# Side-chain replacements at a nanobody interface with a methyltransferase DNA-binding domain

The surface this nanobody covers is formed by two loops and their flanking helices. One loop carries a pair of acidic residues and a tryptophan, while the other is made of small and aliphatic residues. The target is a methylated-DNA-[protein]-cysteine S-methyltransferase DNA binding domain-containing protein from Gammaproteobacteria.

Target sequence: MNPEFREAVYQIIAAIPPGKVSSYGAVARQAGFPHHARFVGRLMSQLPEDTRLPWHRVLRSDRHIALVGTPAGQIQIQRLRDENIPVINDRVPKPYFLVPQ

Starting nanobody: DVQLVESGGGLVQAGGSLRLSCAASGFTSSNGLMYWGRQAPGKGREWVSGITLRTGFHAYASSVKGRFTISRDNAKNTLYLQMNNLKPEDTALYYCAKGPYVVGRMSDLDEFAYWGQGTQVTVSS

This is the structural model for those sequences.
């Protein structure tokens, strides 16, 4: 994995403000590699459980919570709701996305 | 190398119970997720239940909630699935997995996981 891409991805995710969300594809585009959404997912898979990175603010491009029914998916929904972001039918409405998908 | 060995499967009548075990070795990390998945013949893999390794947070698929209980023995590095009130639709190959805590989608969970060969559970009506 390119170290510059990894650092850019983490910085982009860290910069997502409370009350807003982004997507794996948008993060990859902002990092300069618009076709590398799966590598954003791979980088997030390396995060420890106690990370301070706001991974809960990164969703699929179709606006769905990635792992509905799993522990991480349940935590993601709760953290989004604590930030006044609604989760409706396991999706976040378009106005909460920082950038178009 | 990570190894996961499932046991406890078998043939059981509807309404019966089974306890699955997953003996895990080759890792000492307190990060990530251990979980059970299942696959019925001719169908895709289905997530069943999981537990986080650091905090012990656990969750269940809606189809098994109230009937199945996940637990872990940290001293033995063993994951359990107590399955009660079994139904014919629970018939599947049940596999144990160790994977990441966060991924972008369910297919990535399986892609980044270590998993065993599974144990067959067959529920007769």
């Amino acid at each position: 994995m390119n170290p510059e891409f990894r650092e850019a991805v983490y910085q982009i995710i860290a910069a997502i403000p409370p009350g807003k969300v982004s997507s794996y594809g948008a993060v990859a585009r902002q990092a300069g590699f618009p076709h590398h959404a799966r590598f954003v997912g791979r980088l997030m898979s390396q995060l420890p459980e106690d990370t301070r990175l706001p991974w809960h603010r990164v969703l699929r491009s179709d606006r769905h919570i990635a792992l509905v029914g799993t522990p991480a998916g349940q935590i993601q929904i709760q953290r989004l709701r604590d930030e006044n972001i609604p989760v409706i039918n396991d999706r976040v409405p378009k106005p909460y996305f920082l950038v178009p998908q | 190398d990570v190894q996961l060995v499932e046991s406890g499967g078998g043939l059981v009548q509807a309404g019966g119970s089974l306890r699955l075990s997953c003996a895990a070795s080759g890792f000492t990390s307190s990060n990530g997720l251990m979980y059970w998945g299942r696959q019925a013949p001719g169908k895709g893999r289905e997530w069943v239940s999981g537990i986080t390794l650091r905090t012990g947070f656990h969750a269940y698929a809606s189809s098994v909630k109230g009937r199945f209980t996940i637990s872990r023995d940290n001293a033995k590095n063993t994951l359990y699935l107590q399955m009660n009130n079994l139904k014919p639709e629970d018939t599947a190959l049940y596999y144990c997995a160790k994977g990441p805590y966060v991924v972008g989608r369910m297919s990535d969970l399986d892609e980044f996981a270590y998993w065993g060969q599974g144990t067959q559970v067959t529920v007769s009506s």

Residues are numbered sequentially along each chain, without an antibody numbering scheme. All structures and binding effects here come from computation, not experiment. Each variant is made from the running best and compared with it.

## 1. F57V

Phe57, in the binder's CDR2, rests against target Pro71 and Gln74. With valine, computed binding goes up sharply, and the variant becomes the running best. Val57 keeps Pro71 and trades Gln74 for Ile75, while binder Gly32 and Trp47 gain hydrogen bonds to the target and Val102 loses one. The smaller side chain may let the binder settle closer.

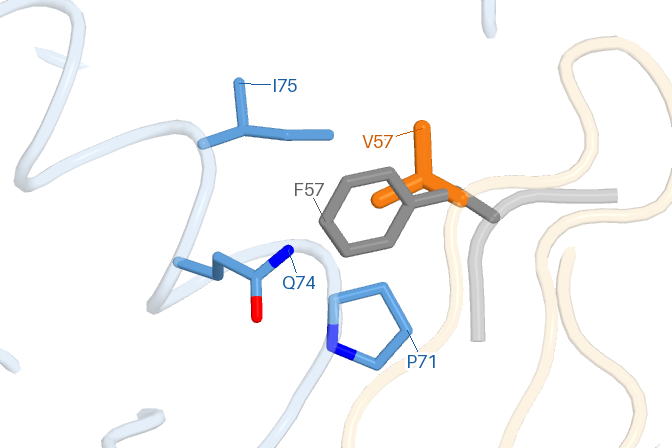
F57V beside target Pro71, Gln74 and Ile75, with the old side chain gray, the new one orange and target residues blue. Throughout, dashed lines are the polar contacts of just the one model drawn; some don't hold up in repeat predictions, and the text doesn't count them.

## 2. M106I

Met106 in CDR3 lies on target Leu67 and Thr70. Isoleucine is predicted to impair binding and is not kept. It touches the same pair, but binder Phe112 loses target Arg42. Flexible methionine perhaps fits more easily than a branched side chain.

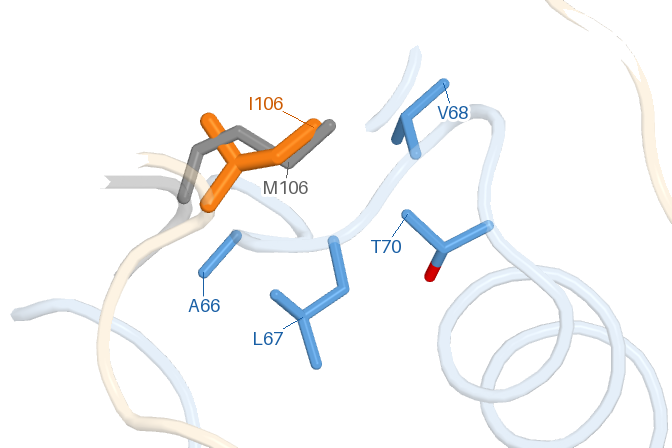
M106I with target Ala66, Leu67, Val68 and Thr70.

## 3. R54L/Y101F

Binder Arg54 contacts target Glu49 and forms a salt bridge with Asp50. Binder Tyr101 meets target Glu49, Trp55 and Ala72 and hydrogen-bonds to the Glu49 backbone. The pair brings a predicted gain and is carried forward. Leu54 stays against both acids without the salt bridge, and Phe101 gives up the hydrogen bond but adds target Ile75. Nonpolar packing may outweigh the lost polar contacts, though neither replacement can be credited alone.

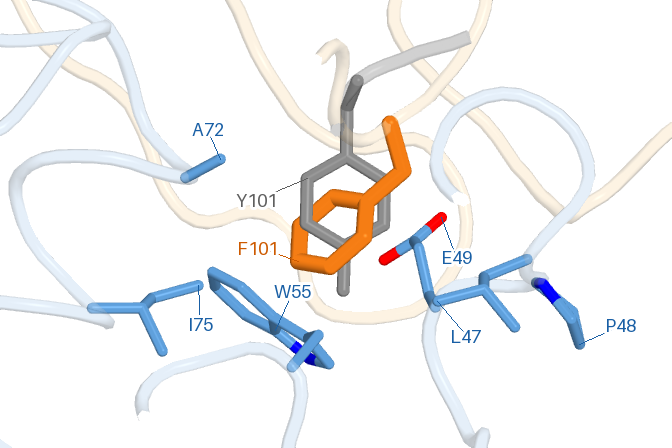
Y101F among target Leu47, Pro48, Glu49, Trp55, Ala72 and Ile75.

## 4. T52R

Thr52 of CDR2 hydrogen-bonds to target Glu49 and touches Pro71. Arginine causes a large predicted loss, so threonine stays. Although Arg52 forms a salt bridge with Glu49, it leaves Pro71, and binder Asn31 and Leu54 lose their hydrogen bonds to Glu49. The long side chain probably disrupts the network around this acid.

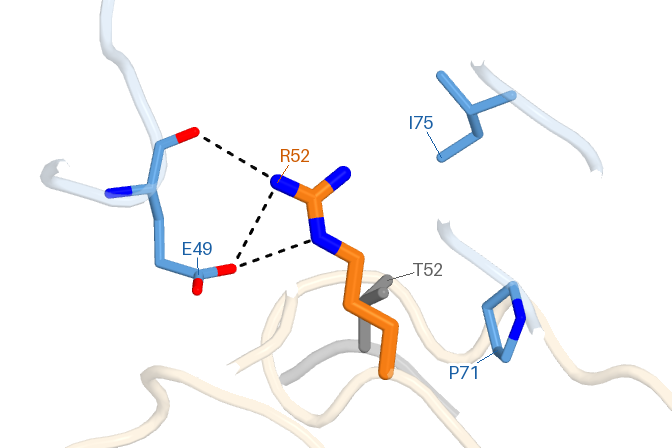
T52R near target Glu49, Pro71 and Ile75.

## 5. V103P

Val103 in CDR3 contacts target Ser45 and Leu67. Computed binding goes down steeply with proline, which is set aside. Pro103 retains only Leu67, and binder Val102 and Phe112 lose target Ala72 and Ser45, respectively. Proline's restricted backbone may reshape the loop.

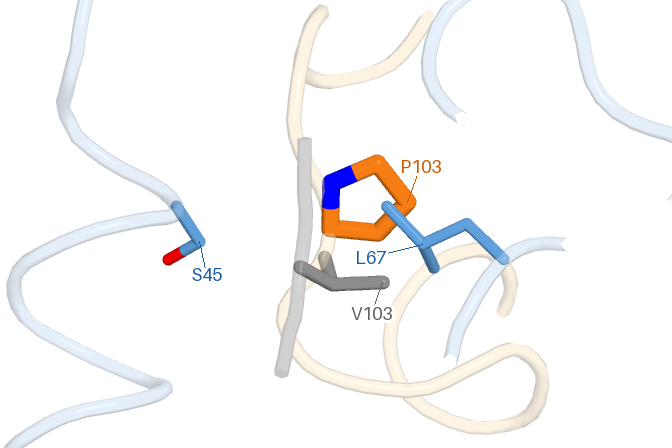
V103P with target Ser45 and Leu67.

## 6. A59S

Binder Ala59 sits against target Thr70 and Pro71. Serine leaves computed binding about the same, and alanine is retained. Ser59 keeps both contacts and adds a hydrogen bond to the target's Gly69 backbone, which may only repay the cost of taking a hydroxyl out of water.

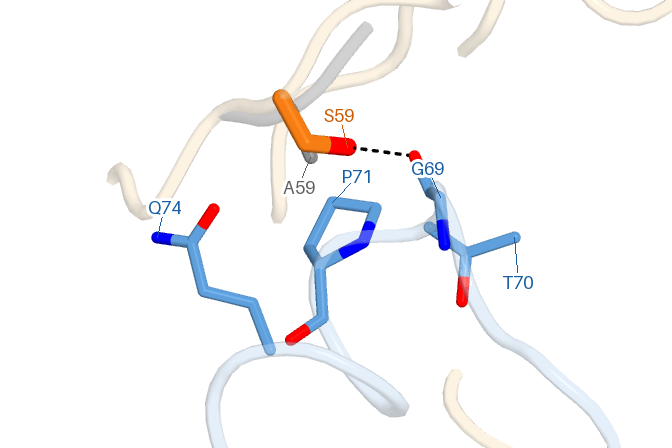
A59S beside target Gly69, Thr70, Pro71 and Gln74.

## 7. N31D

Asn31 in CDR1 touches target Pro48 and Glu49 and hydrogen-bonds to the latter's backbone. Predicted binding is essentially unchanged with aspartate, and the running best stands. The similarly shaped Asp31 preserves these contacts, and its negative charge near Glu49 appears to cost little.

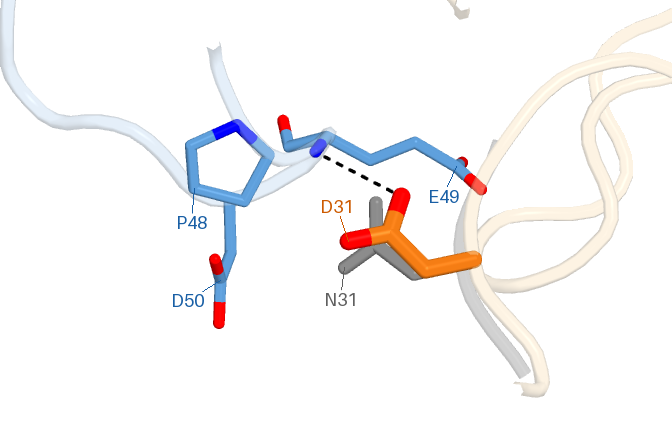
N31D near target Pro48, Glu49 and Asp50.

## 8. V102G

Val102 of CDR3 nestles among target Trp55, Leu67 and Ala72. Glycine is predicted to impair binding severely and is discarded. Gly102 only grazes the target, while binder Val103 shifts from Leu67 to target Met44 and Trp55. Removing the side chain likely leaves a hydrophobic gap that its neighbor cannot adequately fill.

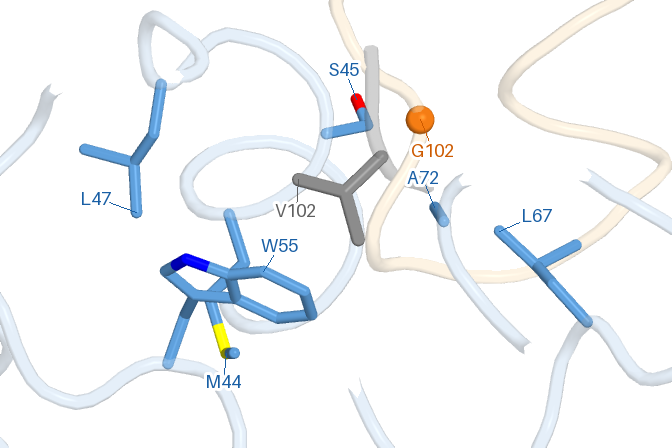
V102G among target Met44, Ser45, Leu47, Trp55, Leu67 and Ala72.

## 9. G32R

Gly32 in CDR1 hydrogen-bonds through its backbone to target Glu49. Arginine gives a predicted loss, so glycine remains. Arg32 finds no stable partner on the target, and binder Asn31 also loses its bond to Glu49. A bulky side chain may push this stretch of backbone out of position.

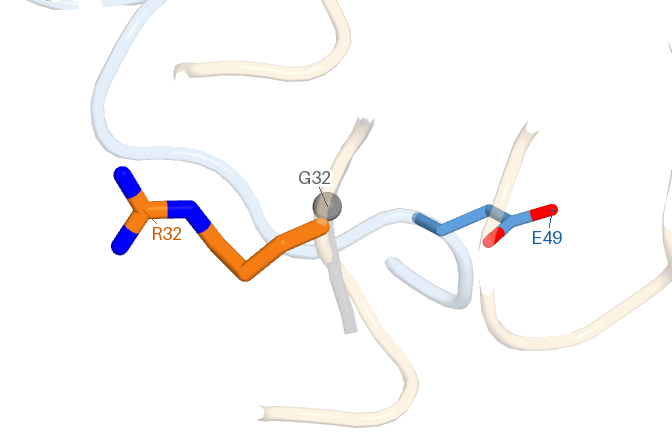
G32R with target Glu49.

## 10. T55R

Thr55 of CDR2 hydrogen-bonds to target Glu49 through both backbone and side chain. Computed binding goes up with arginine, which joins the running best. Arg55 keeps the backbone bond and lies along target Glu49 and Asp50. Its positive charge plausibly suits these acids, although no salt bridge appears and target Arg79 is close.

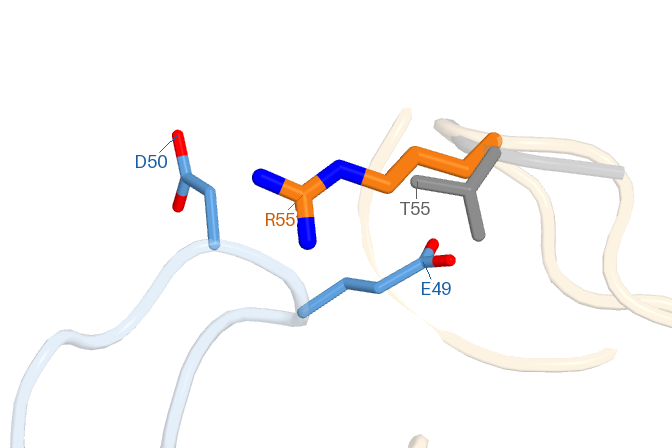
T55R beside target Glu49 and Asp50.

## 11. H58T

Binder His58 makes a backbone hydrogen bond to target Gln74. Threonine has no appreciable effect on computed binding and is not adopted. The bond persists, suggesting that the side chain matters little here.

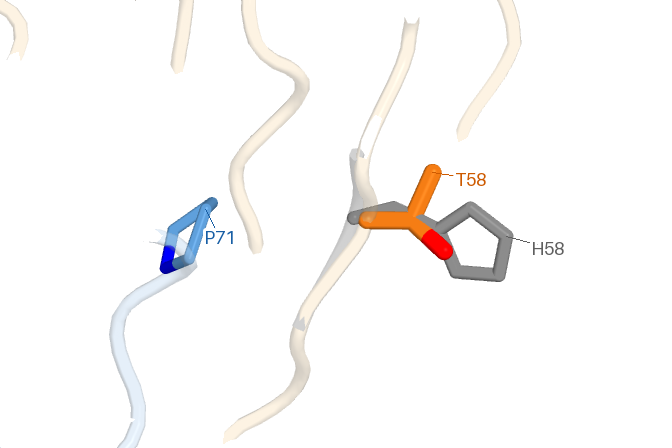
H58T near target Pro71.

## 12. V103P

In the running best, now carrying Arg55, binder Val103 touches only target Leu67. Proline is predicted to impair binding, and valine stays. Pro103 holds Leu67, but binder Val102 again loses target Ala72, consistent with proline displacing its neighbor.

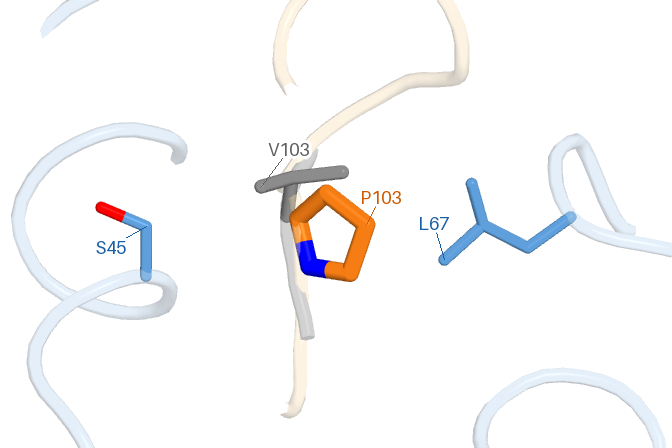
V103P alongside target Ser45 and Leu67.

## 13. L54Q/G104D

Binder Leu54 lies against target Glu49 and Asp50, while Gly104 in CDR3 skims target Tyr24, Gly41 and Ala66. Computed binding goes down, and neither replacement is kept. Gln54 adds a hydrogen bond to Asp50, Asp104 settles on Tyr24 and Gly41, and binder Arg105 comes near target Arg60. Charge repulsion or burial of polar groups could be responsible, but the two replacements cannot be separated.

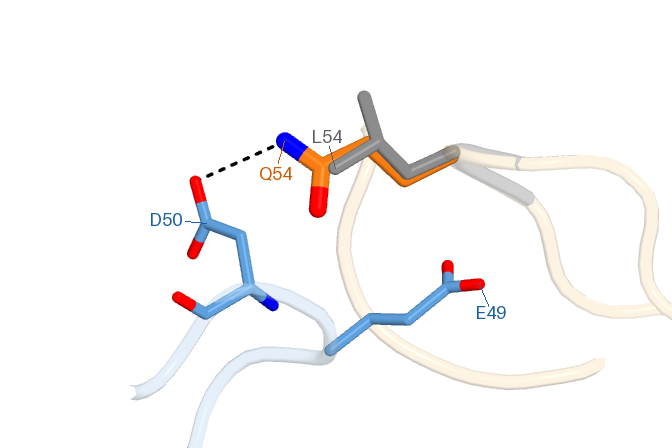
L54Q with target Glu49 and Asp50.

## 14. N31L/G104Q

Binder Asn31 now contacts only target Pro48, and binder Gly104 still just brushes the target. Together the replacements yield a predicted loss and are dropped. Leu31 moves onto target Glu49 and Asp50, against which binder Arg55 no longer packs. Gln104 meets target Tyr24 and Gly41 and hydrogen-bonds to Arg38, which also gains a salt bridge with binder Asp108. Disturbance at the acidic loop may outweigh these additions, though neither replacement is tested alone.

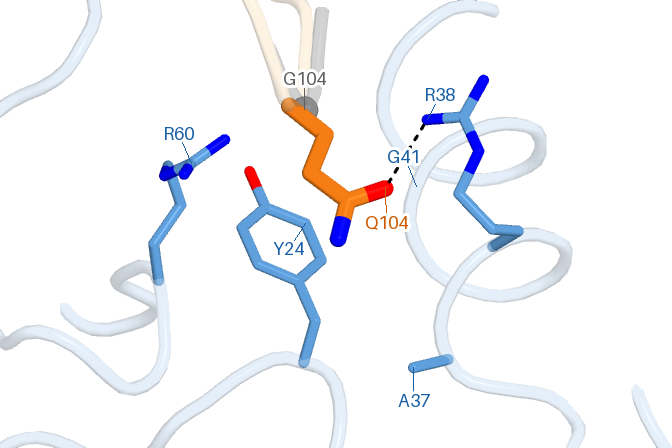
G104Q among target Tyr24, Ala37, Arg38, Gly41 and Arg60.

## 15. L33Y

Leu33 in CDR1 rests on target Pro71. With tyrosine, computed binding goes down sharply, so leucine is retained. Tyr33 still reaches Pro71, but binder Trp47 and His58 lose their hydrogen bonds to target Gly69 and Gln74. The larger ring probably wedges the surfaces apart.

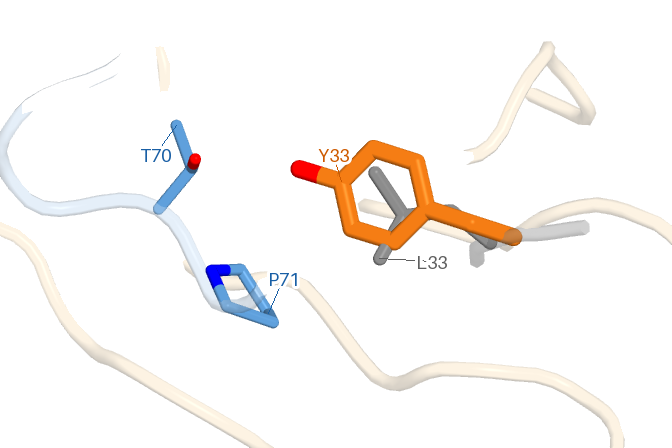
L33Y beside target Thr70 and Pro71.

## 16. L53I

Leu53 of CDR2 has only glancing contact with target Glu49. Predicted binding holds about level with isoleucine, leaving the running best as it is. Ile53 is equally peripheral, which likely explains the tolerance.

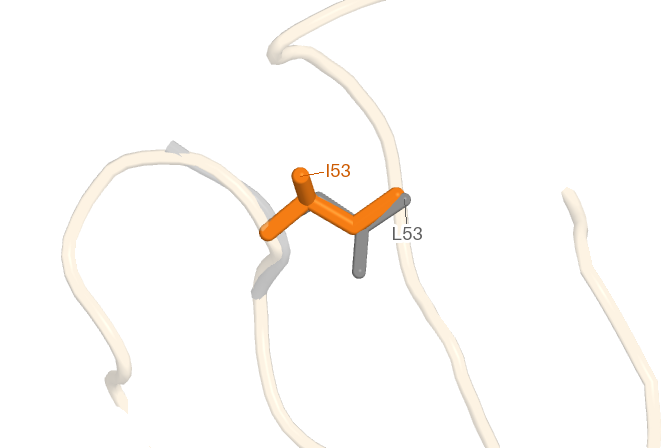
L53I, with no target residue close enough to be drawn.

## 17. V103K/F112T

In CDR3, Val103 touches target Leu67 and Phe112 touches target Ser45. The combination is predicted to impair binding and is not kept. Lys103 stays on Leu67, Thr112 makes no lasting contact, and binder Val102 and Met106 lose target Ala72 and Thr70. A charge on a nonpolar patch, the missing ring, or both may be the cause.

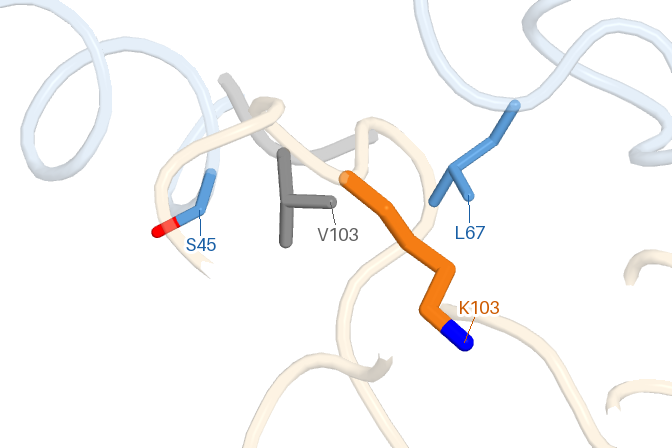
V103K with target Ser45 and Leu67.

## What the predictions favor

The best design overall is R54L/T55R/F57V/Y101F, with a large predicted gain over the start and a confidently modelled interface.

Final nanobody: DVQLVESGGGLVQAGGSLRLSCAASGFTSSNGLMYWGRQAPGKGREWVSGITLLRGVHAYASSVKGRFTISRDNAKNTLYLQMNNLKPEDTALYYCAKGPFVVGRMSDLDEFAYWGQGTQVTVSS

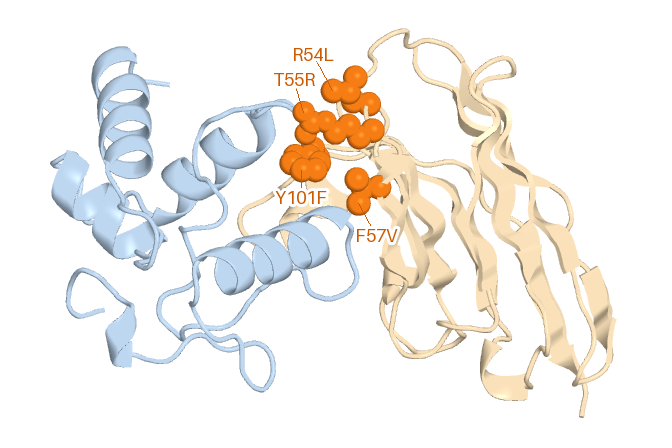
The whole final complex, with the target pale blue, the binder pale orange and the side chains of R54L/T55R/F57V/Y101F as orange spheres.

Around target Pro71, the predictions favor modest side chains beside the binder's framework Trp47: leucine at 33, valine at 57, and alanine or serine at 59. Aromatic rings at 33 or 57 fare much worse.

At target Glu49 and Asp50, they favor small residues at binder positions 32 and 52, here glycine and threonine, with the CDR2 backbone supplying hydrogen bonds. Placement matters more than charge alone, since arginine improves computed binding at 55 but impairs it at 32 and 52. Leucine at 54 is supported only in combination with Phe101.

The hydrophobic patch of target Trp55, Leu67, Ala72 and Ile75 is best served by nonpolar CDR3 residues: Phe101, Val102, Val103 and Met106. The predictions argue against removing the side chain at 102, introducing proline at 103 or putting isoleucine at 106. Across the site, an added hydrogen bond or salt bridge is no assurance of a predicted gain, especially when neighboring contacts are lost.